# Minibinder substitutions against ribosome hibernation promoting factor

The target was ribosome hibernation promoting factor from Cellvibrionales.

Target sequence: MQINITGHHVEITDAIRDAVNAKMEKIQQQFPDVASIHVIATVEKHEQIAEASTHYLGQDVSAKAKAGDLYQAINEMTSKLTSLMKRQKEKVKSHSHEKPLAVEEIATETEIEIEQD

Starting binder sequence: DDELIKIFEGAINMLKQAVEFYRDKIKKNPDAPEELIKKLKKDIRIIIKNAIYQVEQYLKDLQ

All structures and outcomes below were computed rather than measured, and real binding may differ.

## Helix 1 opposite the target's Ala15, Asp18 and Tyr71

The first design carried F21N in the binder's helix 1, a substitution predicted to be tolerated. Phe21 had packed against the target's Ala15 and Asp18, whereas the smaller Asn21 only grazed Ala15. Binder Ile7 gained contact with the target's His46, perhaps offsetting that loss. The starting sequence remained the incumbent, the best design so far.

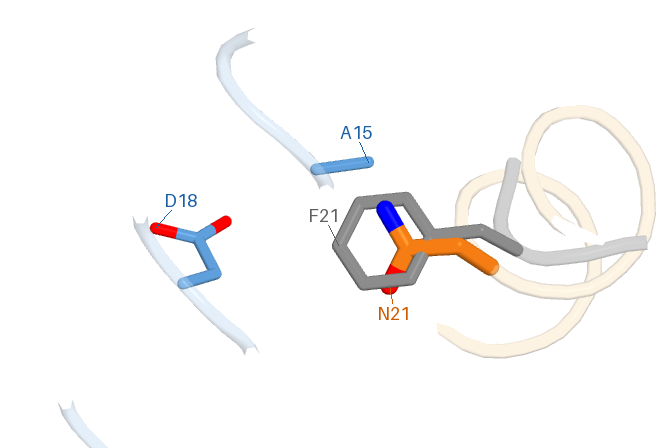
F21N beside the target's Ala15 and Asp18, with the old side chain in gray, the new one in orange and target residues in blue. Here and below, any dashes link polar atoms that lie close in one sampled model; some don't hold up in repeat predictions, and the text doesn't count them.

F21H, at the same position, was predicted to be advantageous and became the incumbent. His21 kept the packing on the target's Ala15 and Asp18 and added a hydrogen bond to Asp18. A ring that can also donate a hydrogen bond probably suits this acidic spot better than either Phe or Asn. Elsewhere, binder Ile7 reached the target's His46, Asp43 met its Asp14, and Gln54 bonded to its Lys45 backbone.

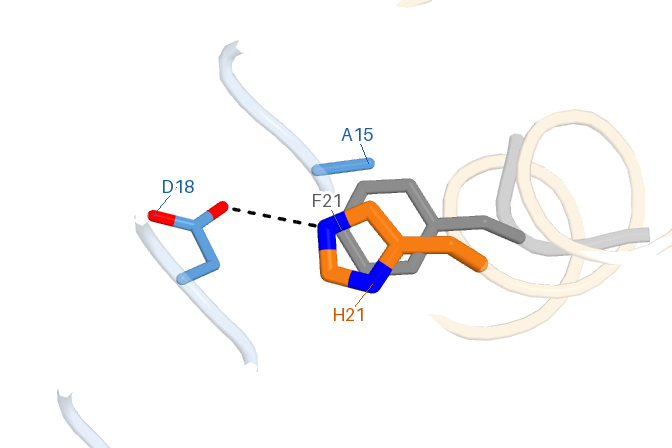
F21H with the target's Ala15 and Asp18.

With Y22D, predicted affinity was lower than the incumbent's. Binder Tyr22 had rested on the target's Ala15, but the short, charged Asp22 found no lasting partner. Binder Lys6 and Ile7 also left the target's His46, and Lys49 lost its salt bridge to the target's Glu11, suggesting a wider shift.

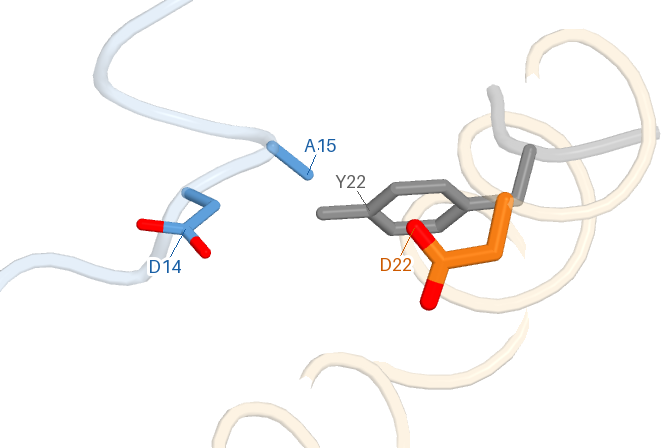
Y22D with the target's Asp14 and Ala15.

The Q17L design was inferior by the score. Leu17 lay against the target's Tyr71 as Gln17 had, so the greasier side chain won no new partner. Binder Lys6 and Ile7 lost contact with the target's His46, which may have contributed.

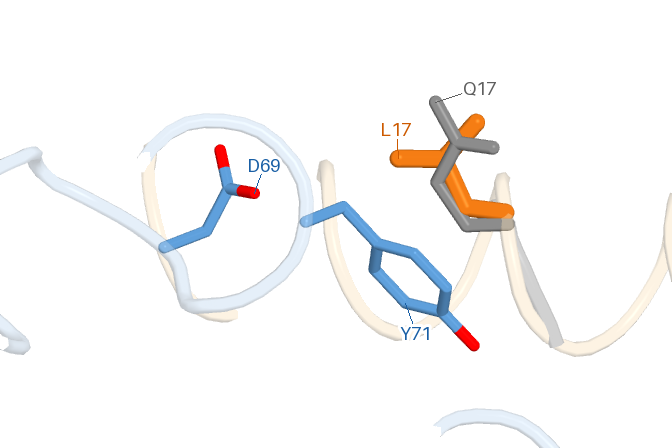
Q17L with the target's Asp69 and Tyr71.

## Contacts with the target's loops

E3Y in helix 1 and I46M in helix 2, made together, gave a design expected to be a weaker binder. Tyr3 still packed on the target's His46, and Met46 on its Glu11 and Thr13. Only binder Lys6's contact with His46 disappeared, so the contacts explained little and implicated neither substitution alone.

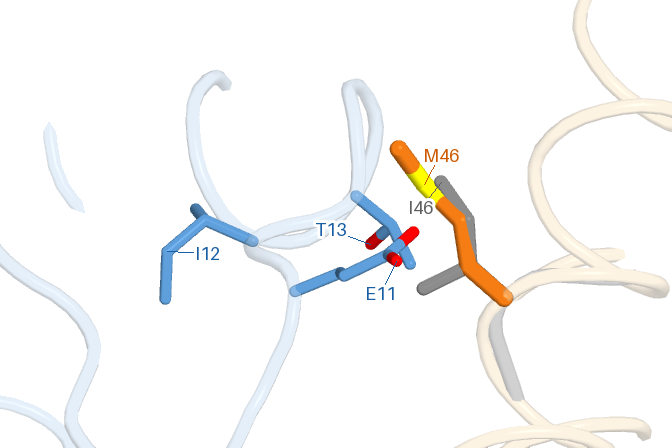
I46M with the target's Glu11, Ile12 and Thr13.

N13D was predicted to be damaging. Binder Asn13 had packed on the target's Asp69 and hydrogen-bonded to it. Asp13 kept the packing, but it lacked the amide donor and brought a negative charge up to another, a likely source of repulsion.

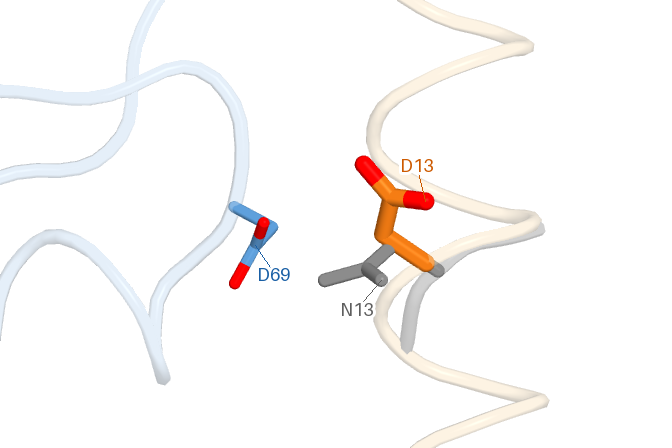
N13D with the target's Asp69.

The design combining G10Y and I46R was predicted to bind worse. Binder Gly10 had only brushed the target's Gly68 and Asp69, while Tyr10 packed on its His46 and Gly68 and bonded to the His46 backbone. Arg46 retained the contacts with the target's Glu11 and Thr13 and added a salt bridge to its Asp14. However, binder Lys6 and Ile7 lost His46, and Met14 lost Asp69. The new contacts may have displaced better ones, though neither substitution was isolated.

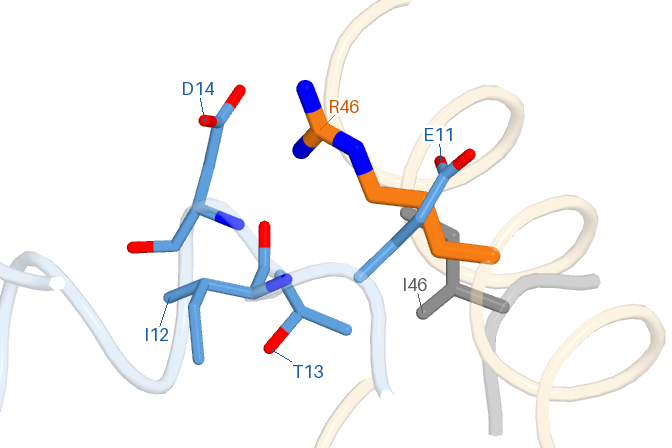
I46R with the target's Glu11, Ile12, Thr13 and Asp14.

## Binder positions 43, 13 and 14

D43L, in helix 2, was predicted to be severely damaging. Binder Asp43 had packed on the target's Thr13 and Asp14 and hydrogen-bonded to the backbone of Asp14 and Ala15, where a target helix begins. Exposed amide groups at the start of a helix welcome a carboxylate, which may outweigh the like charge of Asp14. Leucine cannot supply such bonds, and the variant could not be placed reliably on the target.

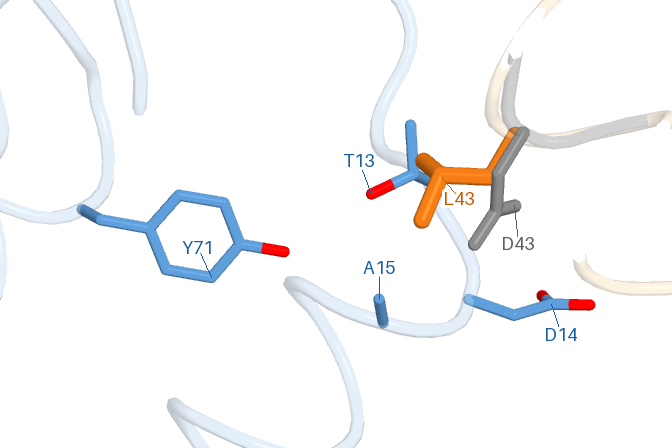
D43L, laid onto the earlier design's pose, with the target's Thr13, Asp14, Ala15 and Tyr71.

For N13F with K25H, predicted affinity was far lower. In the incumbent, binder Asn13 hydrogen-bonded to the target's Asp69, and Lys25 formed a salt bridge with its Asp18. Phenylalanine has no side-chain donor and histidine is mostly uncharged, but the variant's binding mode was uncertain and the two effects could not be separated.

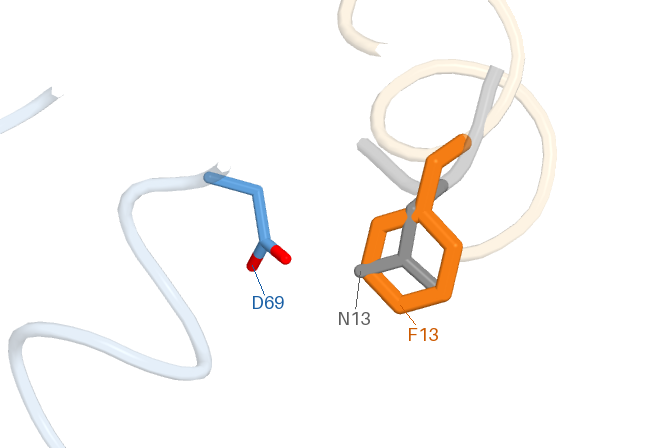
N13F with the target's Asp69.

Pairing M14L with I46L was inferior by the score. Binder Met14 had nestled among the target's Ile16, Asp69, Leu70 and Tyr71, and Ile46 had lain on its Glu11 and Thr13. Both positions stayed hydrophobic, so shape may have mattered, but no dependable arrangement emerged to show where.

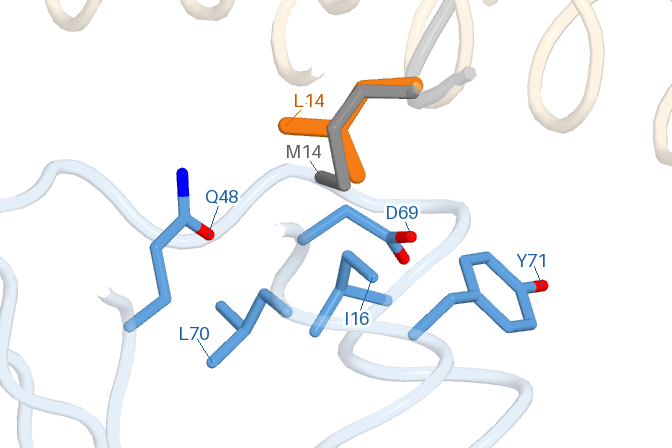
M14L with the target's Ile16, Gln48, Asp69, Leu70 and Tyr71.

The D43H design was expected to be a much weaker binder. Its complex was too uncertain to assign contacts. Histidine is polar, but its bulkier ring probably could not reproduce the bonds from binder Asp43 to the backbone of the target's Asp14 and Ala15.

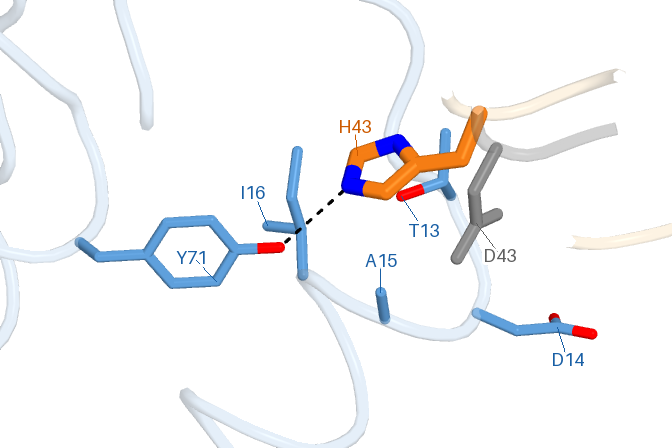
D43H with the target's Thr13, Asp14, Ala15, Ile16 and Tyr71.

K6N and M14I together were predicted to bind worse. Asn6 gave up Lys6's contact with the target's His46. Ile14 still touched the target's Asp69 and Tyr71 but no longer its Ile16 or Leu70, as might be expected of a shorter, branched side chain. Binder Ile7 and Asn13 also lost their packing on the target, and either substitution could have been responsible.

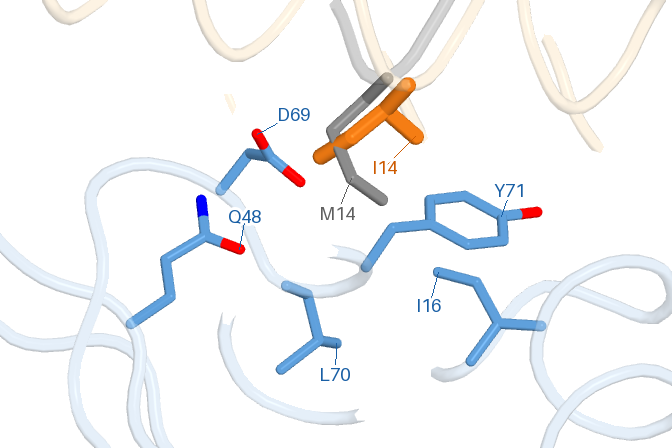
M14I with the target's Ile16, Gln48, Asp69, Leu70 and Tyr71.

## Helix 2 and the middle of helix 1

Y53V was predicted to be tolerated, and the incumbent was retained. Binder Tyr53 had hydrogen-bonded to the target's His9 and packed on His9 and Val43, while Val53 made no persistent contact. Binder Ile47 settled onto the target's Thr13. Either that compensated, or the tyrosine had contributed little.

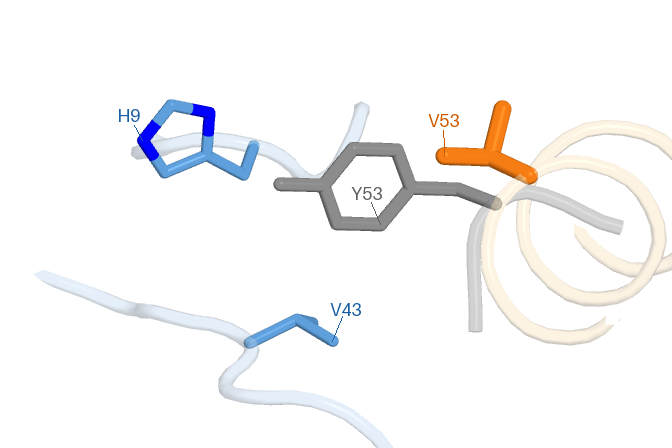
Y53V with the target's His9 and Val43.

I47K left the design far inferior by the score. Binder Ile47 had only skimmed the target's Thr13, so lost contact hardly explained the result, and the variant had no reliable placement. A charge may be poorly accommodated here, or the isoleucine may support the binder's own fold.

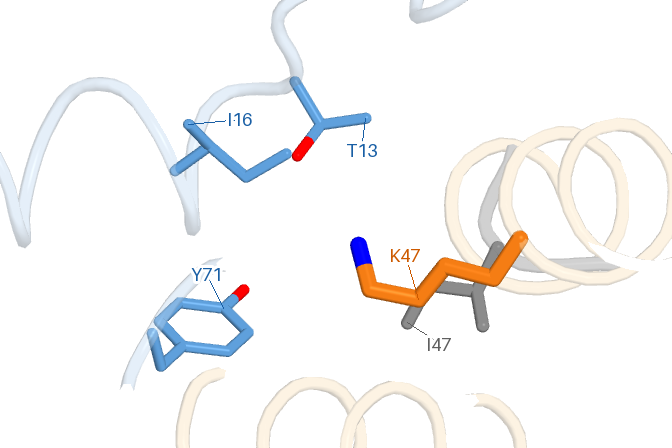
I47K with the target's Thr13, Ile16 and Tyr71.

With M14R and Y22M combined, predicted affinity was lower. Arg14 abandoned the site formed by the target's Ile16, Asp69, Leu70 and Tyr71 and just reached its Gln48, consistent with a charge avoiding a largely hydrophobic patch. Met22 lost Tyr22's contact with the target's Ala15, and binder Lys6, Ile7 and Asn13 shed packing too. The cost could not be divided between the substitutions.

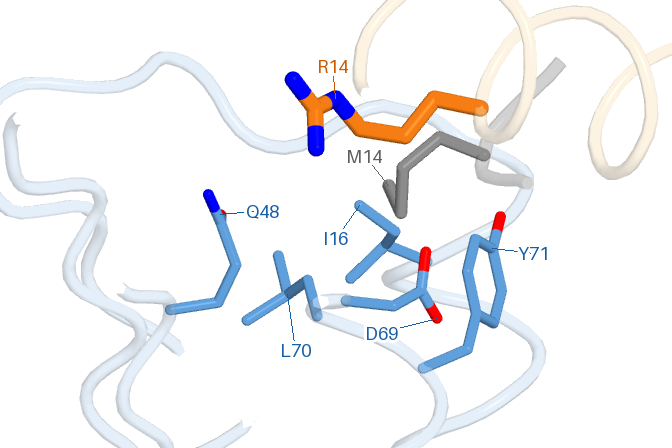
M14R with the target's Ile16, Gln48, Asp69, Leu70 and Tyr71.

The D43T design was predicted to bind far worse, and its position on the target was unresolved. Threonine is small and can accept hydrogen bonds, yet it fared like leucine and histidine. This suggested that the backbone of the target's Asp14 and Ala15 called for aspartate's particular charge and geometry.

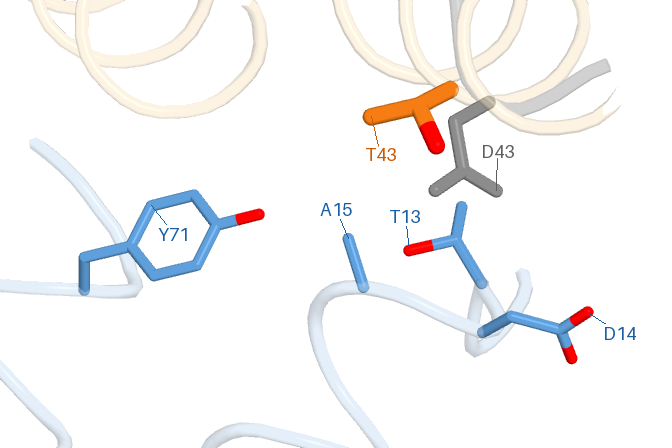
D43T with the target's Thr13, Asp14, Ala15 and Tyr71.

## Around the target's Tyr71, Asp69 and Asp18

Q17F was expected to make a much stronger binder and became the incumbent, with His21 carried along. Binder Gln17 had touched only the target's Tyr71, but Phe17 also reached its Ala15 and Ile16. Because leucine had gained nothing here, the benefit probably came from the broad aromatic ring spanning this patch, beyond hydrophobicity alone. Binder Ile47 also gained packing on the target's Thr13.

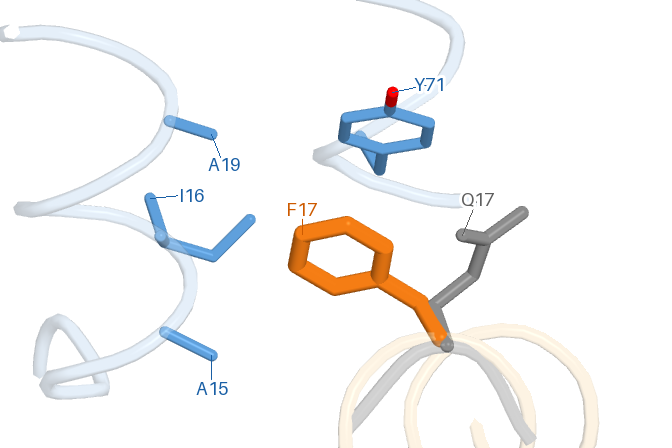
Q17F with the target's Ala15, Ile16, Ala19 and Tyr71.

N13V was predicted to be severely damaging. Val13 still packed on the target's Asp69 but could not hydrogen-bond to it. Binder Lys6 and Ile7 left the target's His46 and Tyr22 left its Ala15, while Gln54 and Asp61 gained contacts at its Glu44 and Lys45. Like the aspartate and phenylalanine tried here, valine lacked a side-chain donor, suggesting that Asn13's bond helped hold helix 1 in place.

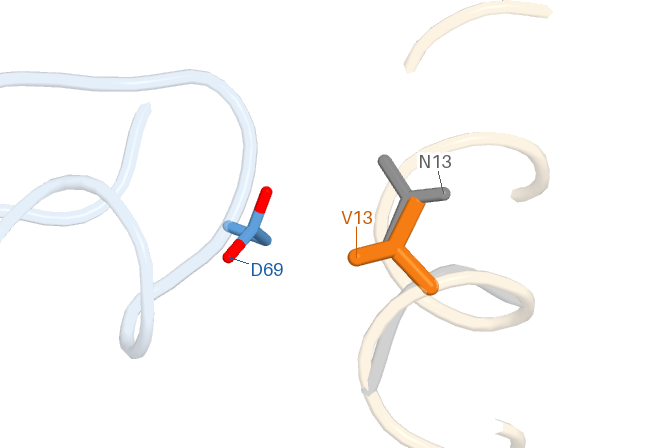
N13V with the target's Asp69.

K25E with K39R was superior by the score, and both were carried forward. Glu25 forfeited Lys25's salt bridge to the target's Asp18, and Arg39, like Lys39, only grazed the target's Asp14. Binder Asn50 gained packing on the target's Glu11. These contacts did not readily explain the gain, and neither substitution could be credited alone, but the salt bridge appeared dispensable in this design.

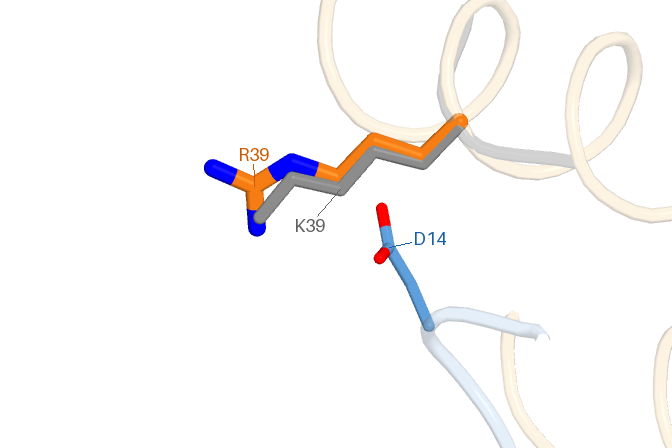
K39R with the target's Asp14.

## What the target wants from a binder

The best design carried Q17F, F21H, K25E and K39R. It was predicted to bind far better than the starting sequence, with a confidently modelled interface.

Final binder sequence: DDELIKIFEGAINMLKFAVEHYRDEIKKNPDAPEELIKRLKKDIRIIIKNAIYQVEQYLKDLQ

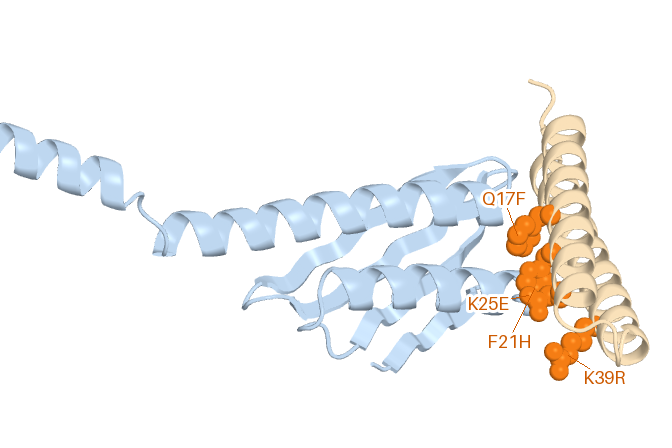
The final complex, with the target in pale blue, the binder in pale orange and side chains that differ from the start as orange spheres.

On helix 1, the predictions favored an aromatic ring at binder position 17 across the target's Ala15, Ile16 and Tyr71, and a hydrogen-bonding ring at 21 beside its Asp18. They also favored the neutral donor Asn13 opposite the target's Asp69, and Tyr22 on its Ala15. Flexible, hydrophobic Met14 appeared to suit the target's Ile16 and Leu70, although it was only replaced in paired substitutions. Binder Lys6 and Ile7 lay on the target's His46, contacts often lost in lower-scoring designs.

On helix 2, the predictions strongly favored Asp43 against the backbone of the target's Asp14 and Ala15, despite the nearby like charge. Isoleucines at 46 and 47 covered the target's Thr13, and Lys49 paired with its Glu11. Tyr53 was replaceable by valine.

The predictions disfavored replacing binder Asp43, removing the donor at 13, leucine at 17, aspartate at 22 and lysine at 47. Salt bridges were a poor guide: a design that gained one to the target's Asp14 scored worse, while one that lost the bridge to its Asp18 scored better.